# Side-chain changes in a minibinder against a NUDIX hydrolase

The target is a NUDIX hydrolase from unclassified Halobacteriales.

Target sequence: MNDAPRATQTLRLSTQRLADLEPWAVDGTGQSVLARVRDANRRLALVRNEWSDGWFLPGGGVEPGETLREAAVRETSEETGLAAEIRTPLVVLDQQYCDERGEEWFTGECIVFDACADGEIAAPETLGVHDDEIRDARWFDSLPAEFHERELLAPYLTDG

Starting binder: MSLEDKIFKELLEQFKKGGEIVEYTFTDANGEEITLRVEFPPGSSEKEFRKIIRILLYLIFRL

Backbone model:
């Protein structure tokens, strides 16, 4: 079941950036999820936050007490309004966060799930900015020209 | 060519030379140096490498 591609990612970061991550990594679960949400017409659901020009997969941190799949459902609902059915993992990353000297401060995990959903994505106003940073959410049948991760994510749009 | 594309190409070159461990150091938009190191299981295919690195680069620029 978990035969998705897997790798270990090590990041060497400044102590300030590591400290900024500690609430998530140490006080929280240290886990994050993303969902490749597609509809029956093979459109891809993408989101855009307030502080970035980029489009990306719905997702976020896993909260204490929830499973990875529950987090993927919740994040998709919060960011797009869609009720996603979470399928198999597509990618698993084991993460190590280290300081400039190479000493590990904490670990994390990120899982990208395949998922499906139907229906319309809510207009940005109804998604709100209530603790959300999401500015926009849309279905795409092709990746937009301004999407700087276009070549990085295109295979996920077209893959079965 | 974007920074993401440069990192991807460099890591792919390292992988093709037989590296199961690939590494790149760059400066982010805030001027902070970030070192990325990725270790793949033995026998990982180029297809698996491409899937992993694409998602990983996507995630890095959300930090």
């Amino acid at each position: 079941m978990n035969d998705a591609p897997r790798a270990t990612q090590t990041l060497r970061l400044s102590t300030q950036r590591l400290a900024d991550l500690e609430p998530w990594a140490v006080d929280g679960t240290g886990q994050s999820v993303l969902a490749r949400v597609r509809d029956a017409n093979r459109r891809l659901a993408l989101v855009r936050n307030e502080w970035s020009d980029g489009w990306f997969l719905p997702g976020g941190g896993v909260e204490p007490g929830e499973t990875l799949r529950e987090a993927a459902v919740r994040e998709t609902s919060e960011e797009t309004g869609l009720a996603a059915e979470i399928r198999t993992p597509l990618v698993v990353l084991d993460q190590q966060y280290c300081d400039e000297r190479g000493e590990e401060w904490f670990t994390g995990e990120c899982i990208v799930f395949d998922a499906c959903a139907d229906g319309e994505i809510a207009a940005p106003e109804t998604l709100g900015v209530h603790d959300d940073e999401i500015r926009d959410a849309r279905w795409f049948d092709s990746l937009p020209a301004e999407f700087h991760e276009r070549e990085l994510l295109a295979p996920y749009l077209t893959d079965g | 060519m974007s920074l993401e594309d440069k990192i991807f190409k460099e890591l792919l070159e390292q992988f093709k030379k037989g590296g199961e461990i690939v590494e790149y150091t760059f400066t982010d938009a805030n001027g902070e140096e970030i070192t990325l190191r990725v270790e793949f299981p033995p026998g990982s295919s180029e297809k698996e490498f491409r899937k992993i690195i694409r998602i990983l680069l996507y995630l890095i620029f959300r930090l």

All structures and effects on binding described here are computed, not measured.

## 1. Position 4

The first variant has serine in place of Glu4, which sits in the binder's first helix near the like-charged Glu149 of the target. The predicted effect on binding is an improvement. Ser4 hydrogen-bonds to that glutamate, probably turning a repulsion into an attraction. This variant becomes the parent, the design on which further changes are made.

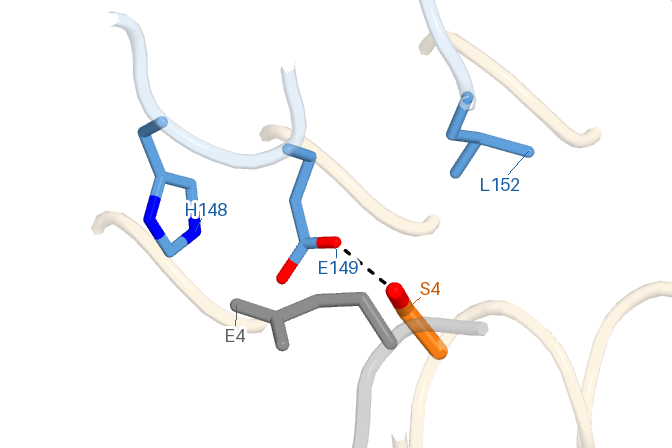
Serine (orange) in place of Glu4 (gray), with target His148, Glu149 and Leu152 (blue). Here and below, any dashes link polar atoms that lie close in one sampled model; only those that persist from model to model count as bonds in the text.

## 2. Positions 54 and 56

The binder's second helix takes tryptophan in place of both Arg54 and Leu56. The arginine lies against target Leu152 and hydrogen-bonds to its backbone, while the leucine touches target Gln9. As a result of these changes, much predicted affinity is lost. No reliable bound arrangement emerges. The large rings may fit poorly, but their effects cannot be separated here, and the parent stays.

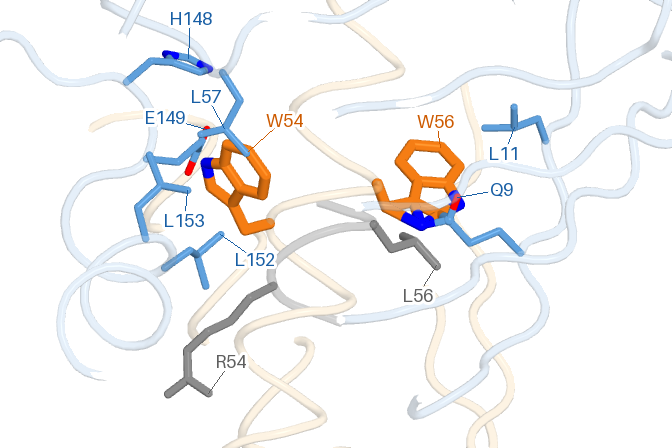
Tryptophan in place of Arg54 and Leu56, with target residues including Gln9, Leu11 and Leu152.

## 3. Position 54

Methionine goes in place of Arg54, the partner of target Leu152. Next to the parent, this variant is predicted to bind far worse, and its placement is uncertain. Replacing the arginine is thus damaging by itself, plausibly because methionine offers a long side chain but cannot donate a hydrogen bond to the target's backbone.

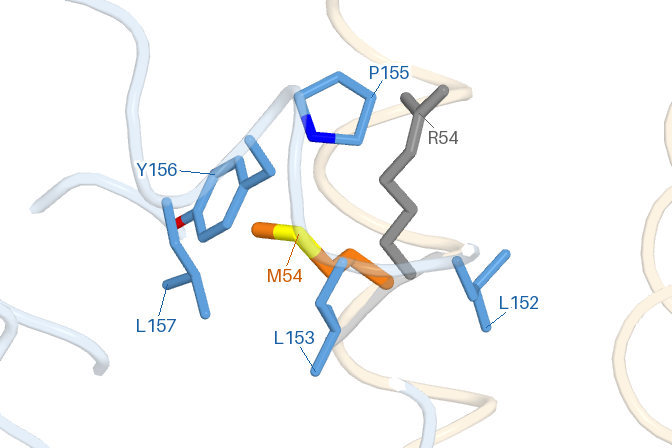
Methionine in place of Arg54, laid onto the parent's pose, with target residues including Leu152, Pro155 and Tyr156.

## 4. Position 40

Histidine stands in place of Phe40, a binder loop residue resting on target Ala7. For this binder, the change hinders predicted binding. His40 finds no lasting contact and the binder shifts. Its Glu33 now pairs with target Arg12, but its Asp28 loses a salt bridge to target Arg17 and its Ile34 leaves target Leu13. The more polar ring is probably a poorer match for alanine's methyl group.

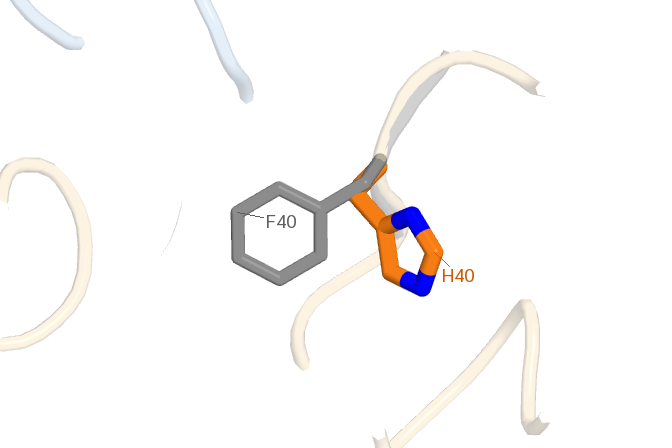
Histidine in place of Phe40, with the parent laid onto the new pose and no target residue near enough to draw.

## 5. Position 48

The second helix receives methionine in place of Glu48, which leans on target Pro5. The predicted effect on binding is a severe impairment. The complex can no longer be modelled with confidence, and the lone proline contact does not explain so large a loss.

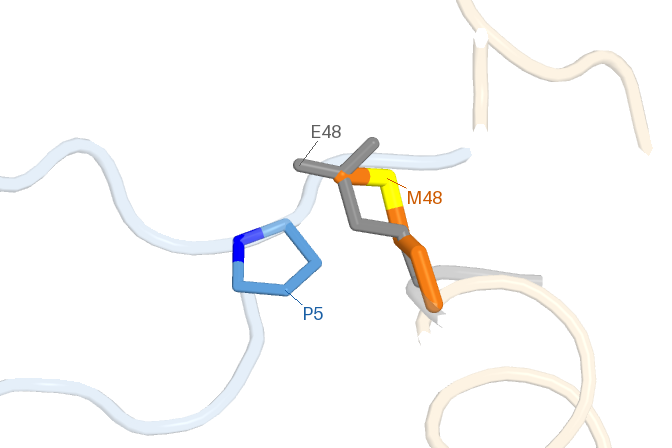
Methionine in place of Glu48, with target Pro5.

## 6. Position 28

In the binder's first strand, glutamate goes in place of Asp28, which forms a salt bridge with target Arg17. As a result, predicted affinity is lost. Glu28 keeps the bridge, so the contacts give no clear cause, although a longer side chain may cost more to hold still.

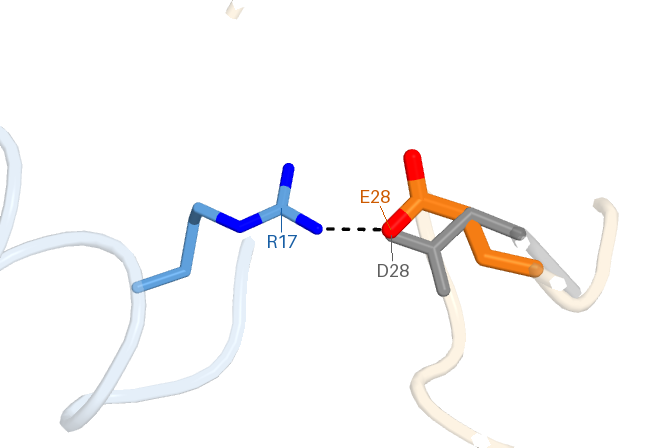
Glutamate in place of Asp28, with target Arg17 and the parent laid onto the new pose.

## 7. Position 39

This variant has leucine in place of Glu39, in the second strand, whose backbone hydrogen-bonds to that of target Thr8. Compared with the parent, it is expected to bind far worse, and it has no dependable docked position. Leucine can make the same backbone bond, so that contact leaves the result unexplained.

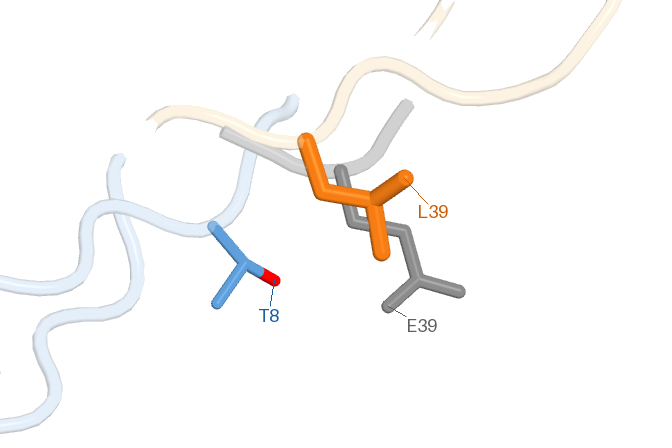
Leucine in place of Glu39, with target Thr8.

## 8. Positions 30 and 52

Lysine in place of Asn30 comes with valine in place of Ile52. The asparagine, in a loop, only grazes target Arg17; the isoleucine, in the second helix, contacts target Pro5, Arg6, Ala7 and Leu93. For this binder, the pair helps predicted binding. Val52 retains only the proline contact, and Lys30 brings a positive charge near target Arg17. These contacts do not account for the gain, and neither change can be credited alone. Both pass into the new parent.

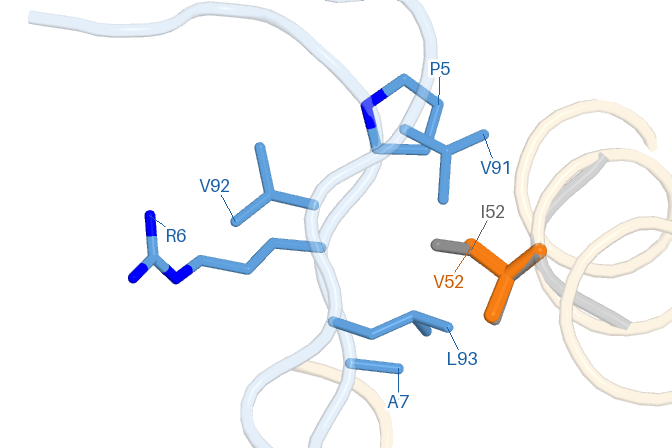
Valine in place of Ile52, with target residues including Pro5, Arg6, Ala7 and Leu93.

## 9. Position 4

Tyrosine goes in place of Ser4, the hydrogen-bond partner of target Glu149. The computed effect on binding is a large impairment, with no trustworthy structure for the complex. Both side chains carry a hydroxyl, but tyrosine holds it at the end of a bulky ring. Taken with the starting glutamate, this suggests that the site prefers a small, uncharged donor.

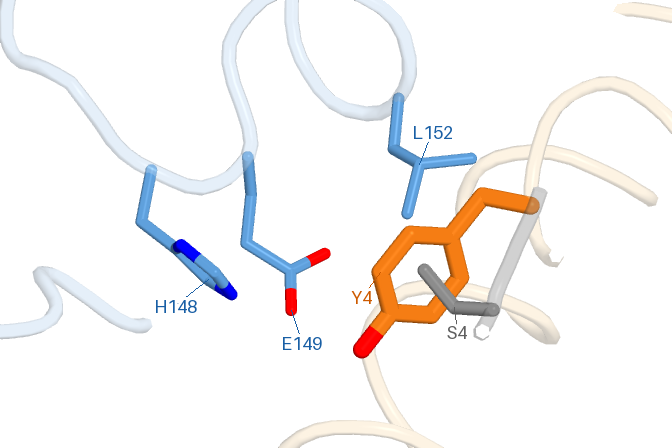
Tyrosine in place of Ser4, with target His148, Glu149 and Leu152.

## 10. Position 34

The second strand takes leucine in place of Ile34, which sits against target Leu13. With this change, predicted affinity falls. The new leucine keeps that contact, and binder Tyr58 adds one with target Phe147, so the cause is not evident at the interface. Isoleucine branches at its β-carbon, a shape that may better support the strand.

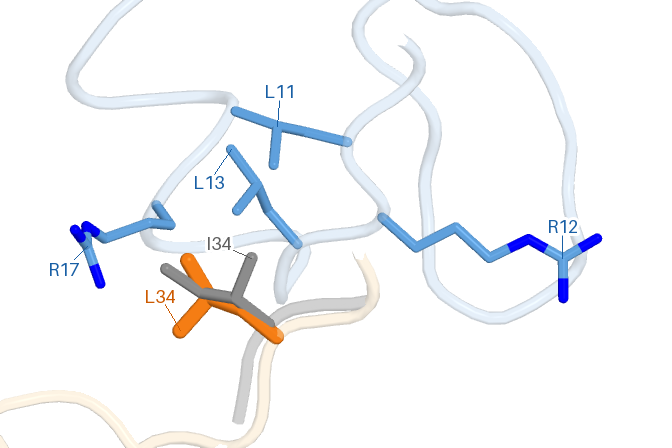
Leucine in place of Ile34, with target Leu11, Arg12, Leu13 and Arg17.

## 11. Positions 34 and 48

Serine in place of Ile34 is combined with aspartate in place of Glu48. The old residues touch target Leu13 and Pro5, respectively. Next to the parent, the variant is predicted to bind far worse. Asp48 still reaches the proline, but Ser34 has no stable partner, and binder Thr35 loses its backbone hydrogen bond and packing with target Arg12. Removing a hydrophobic anchor probably loosens this end of the strand, though the aspartate may share the blame.

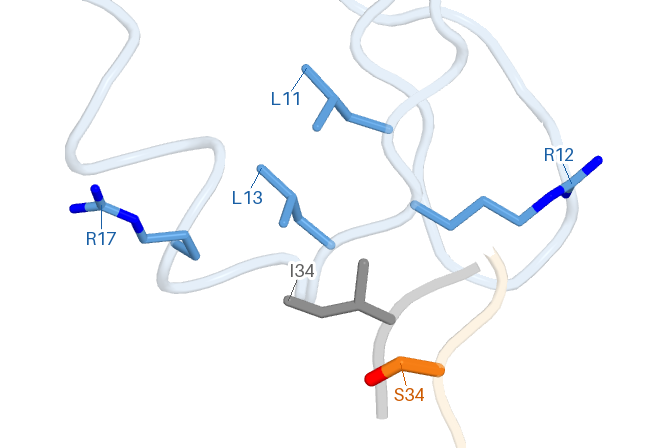
Serine in place of Ile34, with target Leu11, Arg12, Leu13 and Arg17.

## 12. Position 56

Isoleucine stands in place of Leu56, which in the parent's second helix meets target Gln9 and Leu93. For this binder, the change greatly helps predicted binding. Ile56 keeps both partners, and binder Tyr58 gains packing against target Leu57. Moving the branch point may give a closer fit at the same volume, although the contacts alter little for so large a gain. This variant becomes the parent.

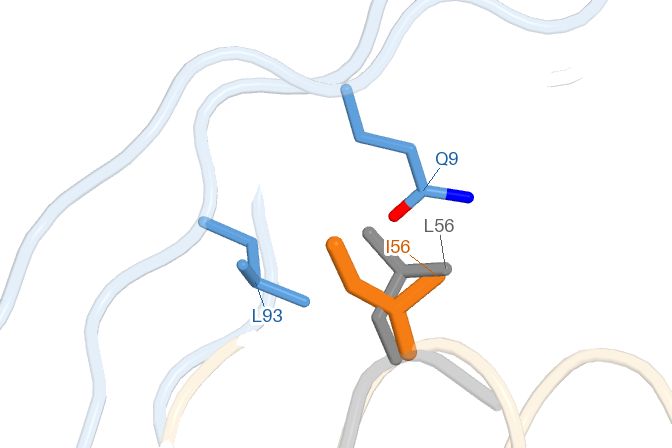
Isoleucine in place of Leu56, with target Gln9 and Leu93.

## 13. Positions 32 and 51

Aspartate in place of Glu32 accompanies arginine in place of Lys51. The glutamate, in the second strand, hydrogen-bonds to target Ser14 and forms a salt bridge with target Arg17; the lysine, in the second helix, rests on target Pro5 and Tyr156. The predicted effect on binding is a large impairment.

The binder shifts. Asp32 keeps its salt bridge but trades target Ser14 for Leu13, and binder Asp28 loses its own bridge. Arg51 leaves the proline and lies near the like-charged Arg36 of the target. Either change could be responsible.

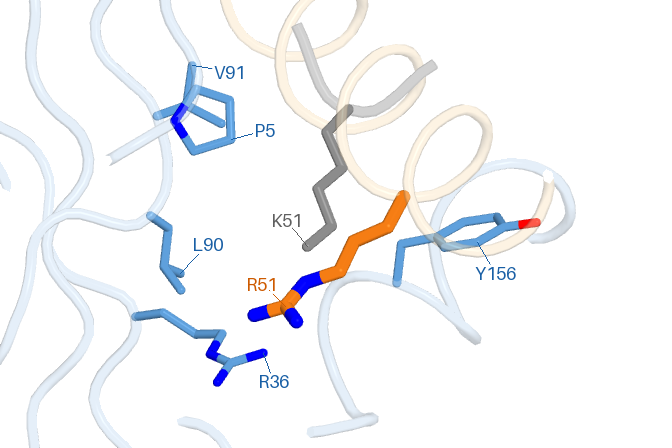
Arginine in place of Lys51, with target residues including Pro5, Arg36 and Tyr156.

## 14. Position 9

The first helix takes glutamate in place of Lys9, which has no persistent contact with the target. As a result, predicted affinity is neither appreciably gained nor lost. Glu9 also lacks a partner, which probably explains why reversing the charge is tolerated. The parent keeps its lysine.

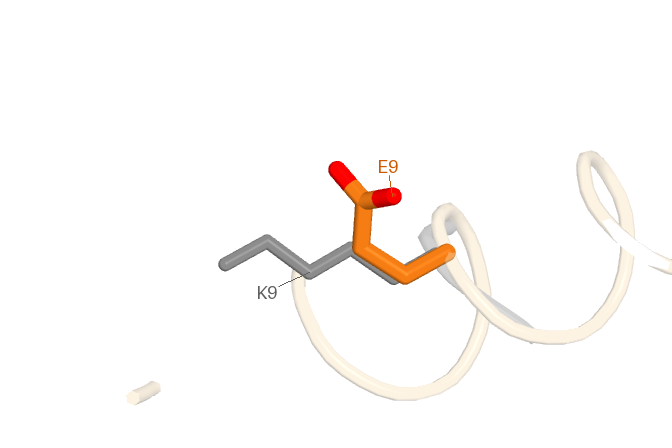
Glutamate in place of Lys9, with no target residue near enough to draw.

## 15. Position 32

Aspartate in place of Glu32, the partner of target Ser14 and Arg17, now comes alone. Relative to the parent, the variant is predicted to bind far worse. Again the binder shifts, the bond to target Ser14 disappears, and binder Asp28 loses its bridge to target Arg17. This change therefore suffices for a large loss without Arg51. Aspartate, one methylene shorter, probably cannot reach both partners.

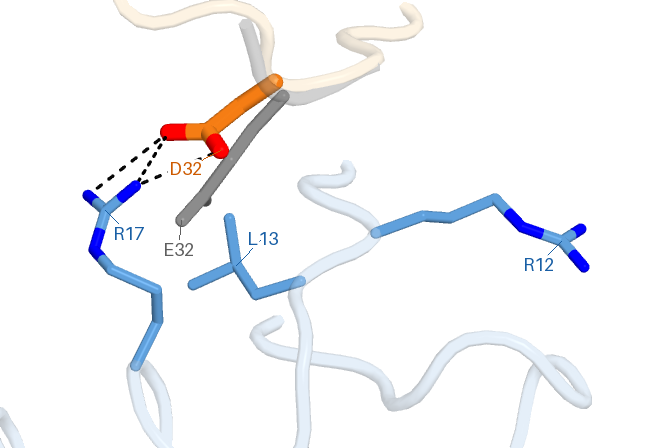
Aspartate in place of Glu32, with target Arg12, Leu13 and Arg17 and the parent laid onto the new pose.

## 16. Position 61

Leucine goes in place of Phe61, in the second helix, which touches target Glu149 and hydrogen-bonds through its backbone to target His148. For this binder, the change is predicted to be about neutral for binding. Leu61 keeps the packing but not the hydrogen bond, while binder Tyr58 picks up target Phe147, perhaps in compensation. The change is not carried forward.

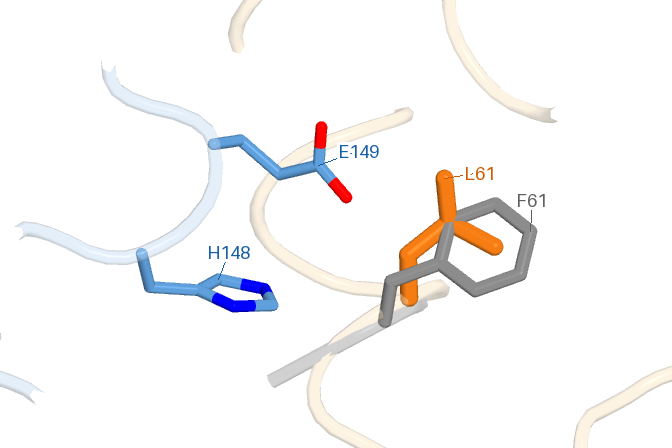
Leucine in place of Phe61, with target His148 and Glu149.

## What the target asks of a binder

The best design is variant 12, which carries Ser4, Lys30, Val52 and Ile56. It is predicted to bind far better than the starting binder, and its interface is modelled with confidence.

Final binder: MSLSDKIFKELLEQFKKGGEIVEYTFTDAKGEEITLRVEFPPGSSEKEFRKVIRIILYLIFRL

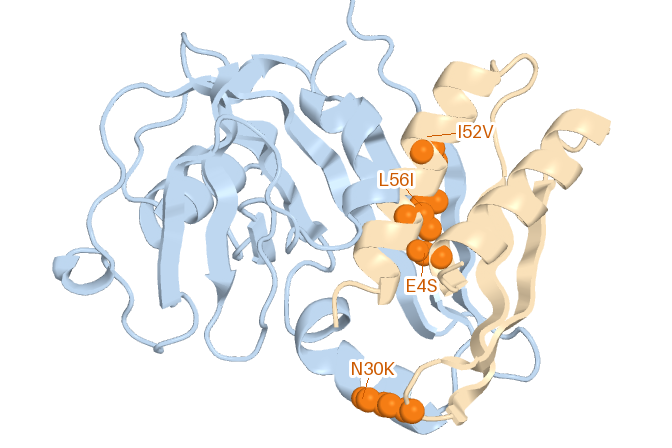
The final complex, with the target pale blue, the binder pale orange and the side chains that differ from the start as orange spheres.

The predictions favor a binder that pairs a strand with the target and lays a helix on the neighboring hydrophobic surface. Binder Thr35, Arg37 and Glu39 make backbone hydrogen bonds to target Arg12, Thr10 and Thr8. From the helix, Ile55, Tyr58 and Leu59 cover a patch including target Leu34, Phe56, Val91, Cys110 and Val112, though no variant tests these three positions.

Among the binder's nonpolar side chains, the predictions favor isoleucine over leucine at 34 and especially at 56, and phenylalanine over histidine at 40. Polar contacts appear to depend on reach: a small donor at 4 for target Glu149, aspartate at 28 and glutamate at 32 around target Arg17, and arginine at 54 for the backbone of target Leu152. Binder Lys30 and Val52 are supported only as a pair, and positions 9 and 61 each tolerate the one change tried.

The predictions argue against bulk or negative charge at binder position 4, a shorter acid at 32, and hydrophobic replacements for Glu39, Glu48 or Arg54. Even conservative changes deserve care, since a single methylene or a moved branch can greatly alter predicted binding.